# Reading mutations in a minibinder against a DUF3783 protein

The target is a DUF3783 domain-containing protein from Eubacteriales.

Target sequence: MAKVLLFQCENEREIRQILTPMKIQAVSVPKTKFHMTLKELEREDDEEGYFGGAYPEGSMIVMCDFTEKQLDRLLMDFRNRNVKIDYKMVMTATNASWDVLHVYFEAQREKMMYEMAQRDRKRF

Starting binder sequence: SDEEIRRRAEEVLSRVEAAVGFQMTQALQKTVLRILIRLLKKGISEERAQELGEEFVEKFANT

All structures and changes in binding described here are computed, not measured.

## 1. F22W

How does F22W, in the loop after the binder's first helix, compare with the starting design?

Predicted affinity is essentially unchanged. F22 rests against target M113 and Y114, and the larger tryptophan also reaches target E110 and A117. Elsewhere, contacts are both gained and lost, so the extra bulk seems tolerated without a net benefit. The starting design remains the parent, the best design so far and the basis for the next variant.

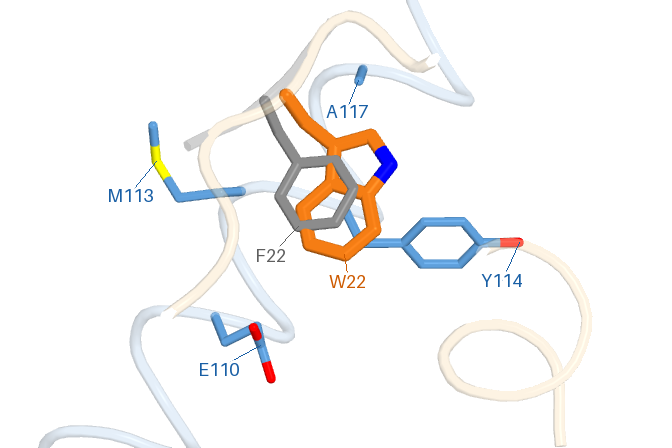
F22W near target E110, M113, Y114 and A117, with the old side chain gray, the new one orange and target residues blue. Only one of the repeated predictions is pictured each time, with dashes for its possible hydrogen bonds; only those that persist from model to model count as bonds in the text.

## 2. F22T+L28I+F60Y

What follows from F22T+L28I+F60Y, spread across the binder's loop, second helix and third helix?

Predicted binding is far weaker, and the variant cannot be placed reliably on the target. In the parent, binder F22 covers target M113 and Y114, L28 meets target E110, and F60 nestles among target M63, L75, K88 and V90. Losing the ring at 22 or adding a hydroxyl at 60 could disturb this packing, but no mutation is isolated.

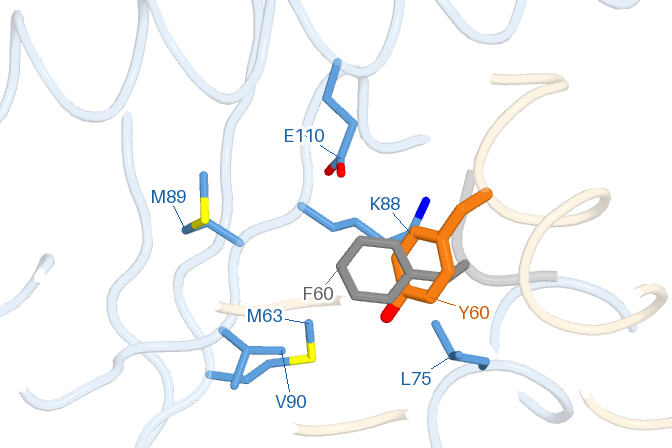
F60Y laid onto the parent's pose, near target M63, L75, K88 and V90.

## 3. T25R+A27N+F56I

How does the binder fare with T25R+A27N+F56I?

A large loss is predicted, with no dependable model of the complex. The parent's loop residue T25 hydrogen-bonds to target E110, its A27 sits against target V90, and its F56 covers target L71 and L75. Larger polar groups at 25 and 27 may fit poorly, and isoleucine may not fill the ring's place.

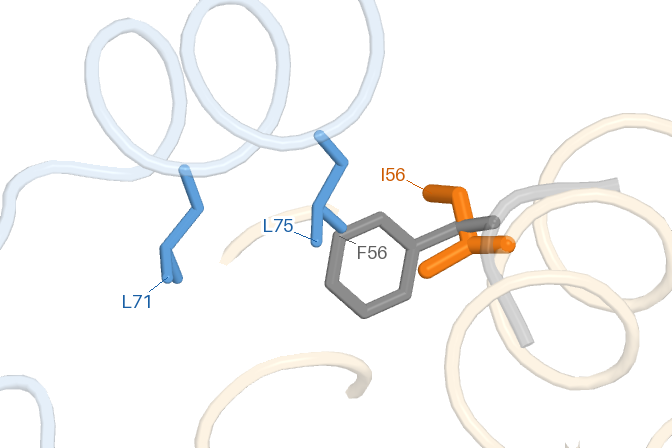
F56I laid onto the parent's pose, beside target L71 and L75.

## 4. E58D+A61H

What does E58D+A61H, in the binder's third helix, do?

The pair is expected to enhance affinity greatly. E58 formed a salt bridge with target R79, whereas the shorter D58 pairs with target R121 and hydrogen-bonds to target Y114. H61 keeps alanine's contact with Y114 and adds packing and a hydrogen bond with target E110. Together they plausibly hold this target helix more firmly. The variant becomes the parent.

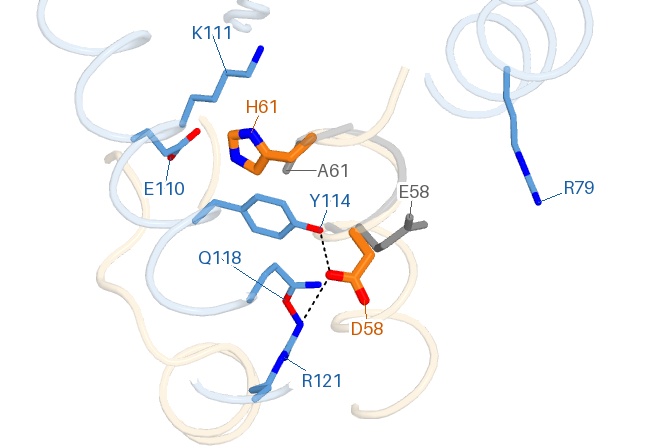
E58D+A61H with target R79, E110, Y114 and R121.

## 5. I35N+F56T+K59R

How does I35N+F56T+K59R, in the binder's second and third helices, affect binding?

Predicted affinity decreases. Binder N35 still meets target E68, and R59 preserves lysine's salt bridge to target D72 and contact with target L75. The clearest change is at 56, where threonine only grazes D72 and leaves the target's L71 and L75 without the aromatic ring. That lost hydrophobic packing is a likely, though unisolated, cause.

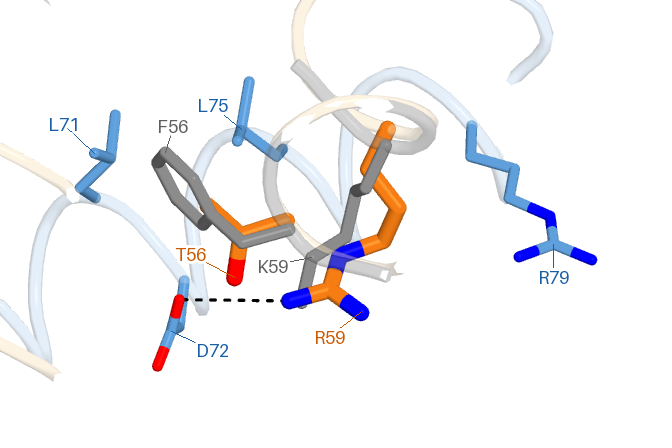
F56T+K59R beside target L71, D72, L75 and R79.

## 6. Q26E

What is the effect of Q26E, at the start of the binder's second helix?

Predicted binding is stronger. Glutamine hydrogen-bonded to target T92 and T94, while glutamate retains the bond and packing with T92. A carboxylate is a good acceptor for a threonine hydroxyl, but the contacts alone do not explain the gain. Q26E is carried forward.

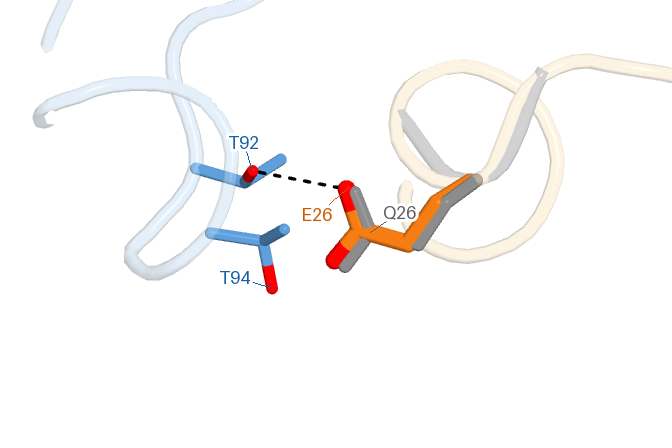
Q26E next to target T92 and T94.

## 7. T63I

What happens with T63I, at the binder's C-terminus?

The mutation is computed to be strongly unfavorable. Threonine hydrogen-bonded to target K88. Isoleucine makes a backbone hydrogen bond there and lies against target L75, F78, R79 and K88, while binder A27 loses contact with target V90. The added packing looks attractive and does not account for the loss, although the change at A27 may signal poorer seating.

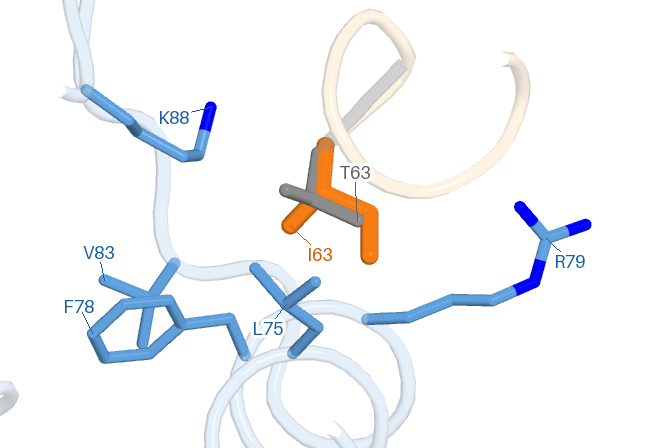
T63I among target L75, F78, R79 and K88.

## 8. L28Y+D58S

How does L28Y+D58S, in the binder's second and third helices, compare with the parent?

Predicted affinity falls sharply, and no trustworthy binding arrangement emerges. In the parent, binder L28 lies against target E110 and D58 hydrogen-bonds to target Y114. Tyrosine may crowd the first site, or serine may fall short at the second.

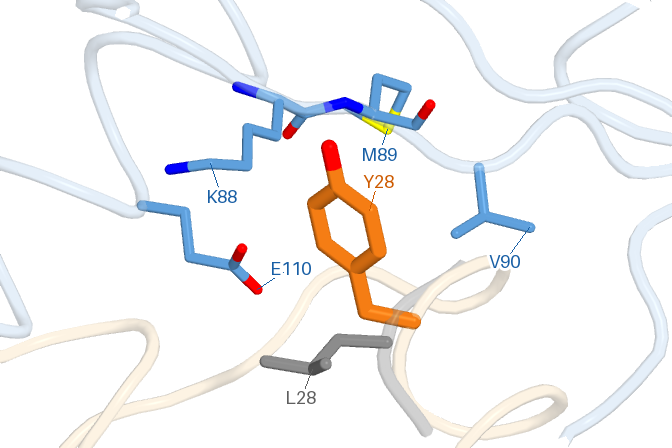
L28Y laid onto the parent's pose, near target K88, M89, V90 and E110.

## 9. E26L+R38E

What comes of E26L+R38E, both in the binder's second helix?

The pair is expected to reduce affinity. L26 touches target T94 but cannot reproduce glutamate's hydrogen bond to target T92. Reversing the charge at binder position 38 removes a salt bridge with target E68 and puts an acid near an acid. Binder A27 also leaves target V90. Either mutation could contribute.

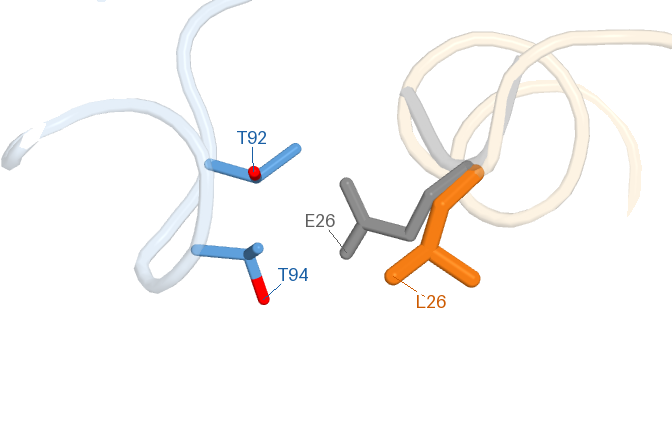
E26L beside target T92 and T94.

## 10. V20W+F60N+T63F

How does the binder respond to V20W+F60N+T63F, in its first helix, third helix and C-terminus?

Predicted binding is much weaker. Binder W20 spreads over target Y114, A117, Q118 and R121, and F63 meets target F78, R79 and K88. N60, however, only brushes K88, giving up phenylalanine's backbone hydrogen bond there and its packing with target M63 and L75. Binder K59 also loses its salt bridge to target D72. The new rings apparently cannot make up for these losses.

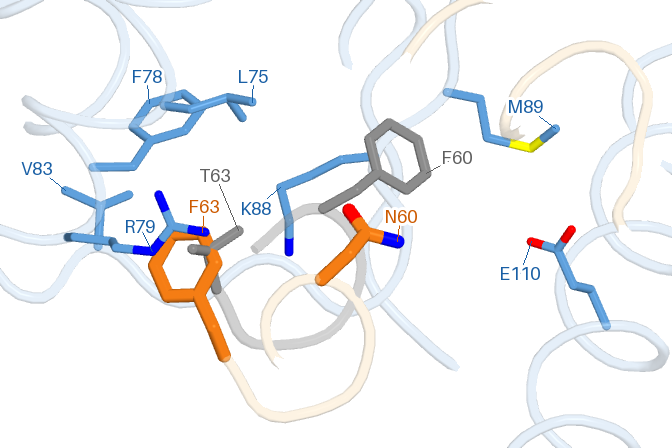
F60N+T63F near target L75, F78, R79 and K88.

## 11. E26R

What does E26R do in the binder's second helix?

The result is a predicted loss. Glutamate hydrogen-bonded to target T92, whereas arginine finds no stable partner, and binder A27 slips away from target V90. The site seems better suited to a shorter hydrogen-bond acceptor than to a long, positive side chain.

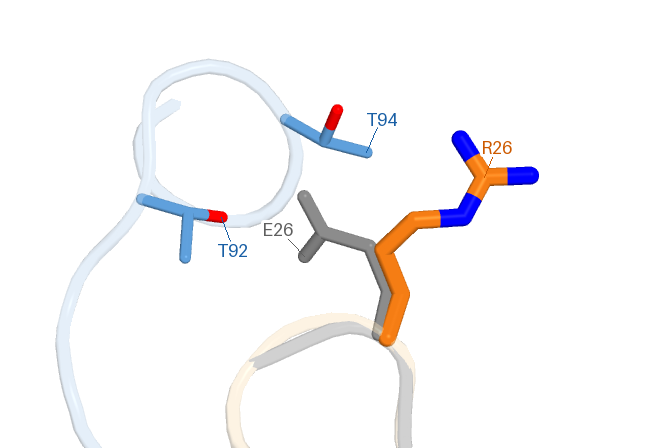
E26R near target T92 and T94.

## 12. H61L+N62S+T63I

What results from H61L+N62S+T63I, at the binder's C-terminal end?

Predicted affinity increases. Binder L61 still lies against target E110 and Y114, and S62 against Y114, though both lose their predecessors' hydrogen bonds. I63 trades threonine's bond to target K88 for packing with target L75, F78 and R79. Binder F60 gains contact with target V90, and K30 with target T92.

Because T63I alone was strongly unfavorable in the predictions, its effect may depend on its neighbors, or their changes may outweigh it. All three mutations enter the new parent.

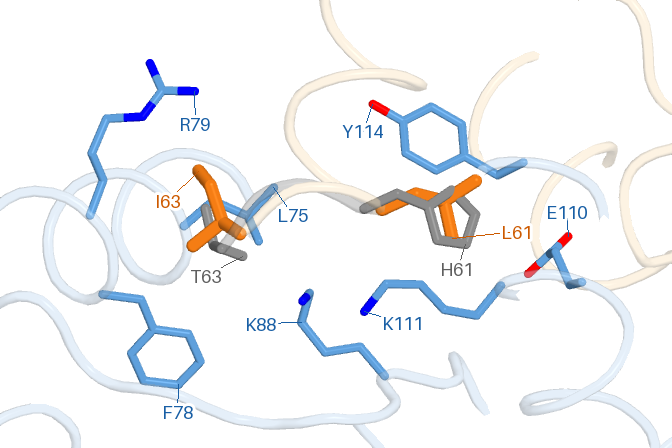
H61L+T63I with target L75, F78, R79, K88, E110 and Y114.

## 13. Q23L+T25E+S62P

How does Q23L+T25E+S62P, in the binder's first loop and third helix, turn out?

The variant is computed to be highly unfavorable, and the binder shifts on the target. Position 23 has no lasting contact before or after. Binder E25 loses threonine's hydrogen bonds to target E110, possibly through charge repulsion. P62 loses contact with target Y114, and proline may also distort the helix end.

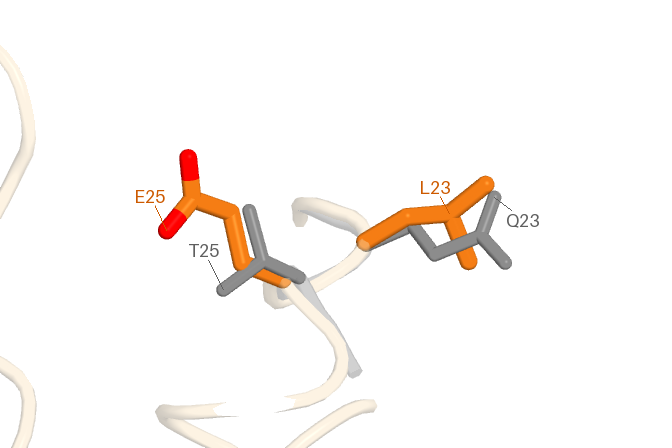
Q23L+T25E with the old binder laid onto the new pose, and no target residue close enough to be drawn.

## 14. A27K

What is the consequence of A27K, in the binder's second helix?

A large loss is predicted, and the binding arrangement becomes uncertain. Alanine's methyl group sat against V90 on a target strand. A long, charged lysine probably cannot fit this close, nonpolar contact.

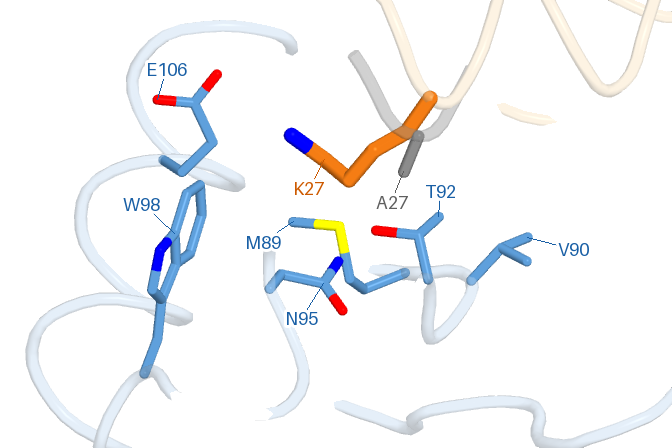
A27K near target M89, V90, T92 and N95.

## 15. I35R+D58V+I63D

Where does I35R+D58V+I63D leave the binder?

Predicted binding is about the same. Binder R35 replaces isoleucine's packing against target E68 with a backbone hydrogen bond and adds a salt bridge to target D72. V58 gives up the hydrogen bond to target Y114. D63 leaves target L75, F78 and R79 to pair with target K111. Gains and losses may cancel, and the parent is retained.

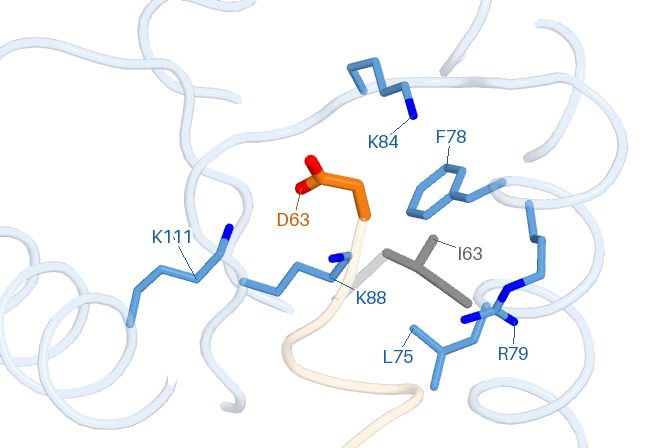
I63D with target L75, F78, R79, K88 and K111.

## 16. L28V+T31K

What does L28V+T31K, within the binder's second helix, do to binding?

Predicted affinity decreases. The shorter V28 scarcely reaches target E110. K31 extends farther than threonine, touching target L71 and hydrogen-bonding to the backbone of target F66, while binder F56 loses contact with target L75. The lost packing may outweigh the new bond.

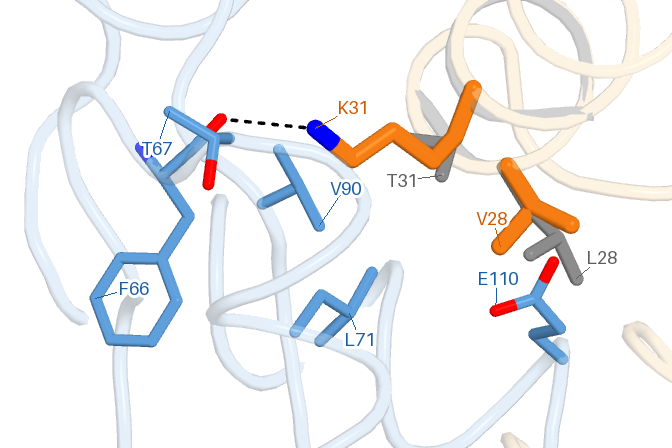
L28V+T31K near target F66, L71, V90 and E110.

## 17. V20R+F22W+K59Q

How does V20R+F22W+K59Q, in the binder's first helix, loop and third helix, perform?

It is expected to reduce affinity. Binder V20 made a backbone hydrogen bond to target R121, whereas R20 brings a positive charge close to that arginine. W22 adds contact with target E110, Q59 meets target L75, and binder D58 loses its bond to target Y114. Since F22W alone was neutral in an earlier parent, repulsion at 20 is a reasonable suspect.

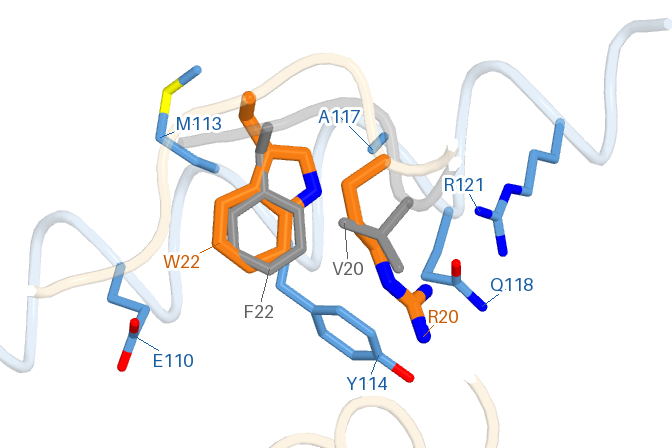
V20R+F22W beside target E110, M113, Y114 and R121.

## 18. A27M

What happens with A27M, in the binder's second helix?

Predicted binding is far weaker. Methionine keeps alanine's contact with target V90 and adds target M89 and T92, but binder E26 and K30 lose their packing with T92, and L61 with target E110. The larger side chain may wedge its neighbors away. Together with A27K, this suggests that size limits the position, whatever the charge.

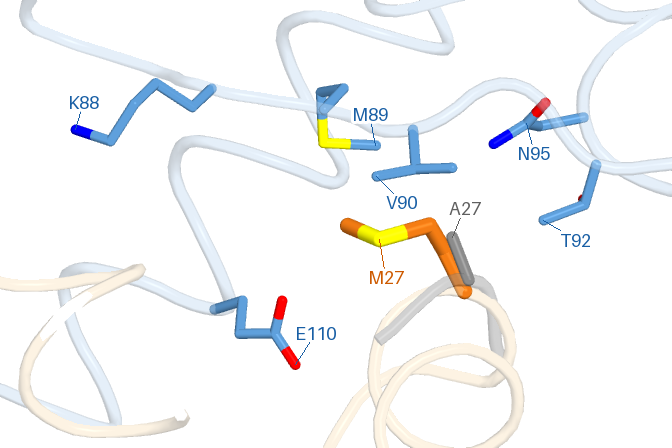
A27M among target M89, V90, T92 and E110.

## The resulting design

The best design is variant 12, which differs from the start by Q26E+E58D+A61L+N62S+T63I. Its predicted binding is much stronger than the starting binder's, and its interface is modelled with confidence.

Final binder sequence: SDEEIRRRAEEVLSRVEAAVGFQMTEALQKTVLRILIRLLKKGISEERAQELGEEFVDKFLSI

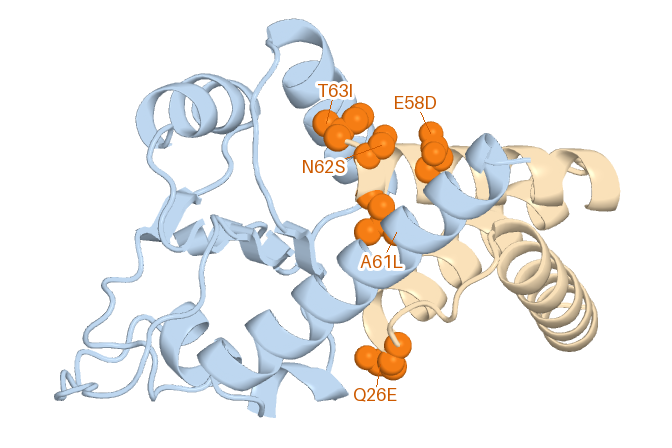
The final complex, with the target pale blue, the binder pale orange and side chains that differ from the start as orange spheres.

## What this target wants from a binder

The clearest preferences come from single mutations. The predictions favor a small alanine at binder position 27, against target V90, over lysine or methionine. At position 26, facing target T92 and T94, they favor glutamate over glutamine or arginine. At 22, phenylalanine and tryptophan serve about equally against target M113 and Y114.

Combined mutations give more tentative support to keeping binder F56 and F60 on the hydrophobic surface around target L71, L75 and V90, binder T25 and L28 against target E110, and binder R38 opposite target E68. The favored C-terminal arrangement has binder D58 hydrogen-bonding to target Y114, L61 and S62 resting against that ring, and I63 on target L75, F78 and R79. Isoleucine at 63 is favored only together with its altered neighbors.

The predictions argue against bulk at binder position 27, small polar replacements for the rings at 56 and 60, and like charges facing target E68, E110 or R121. They also caution against enlarging a side chain just to touch more of the target when it displaces the contacts around it.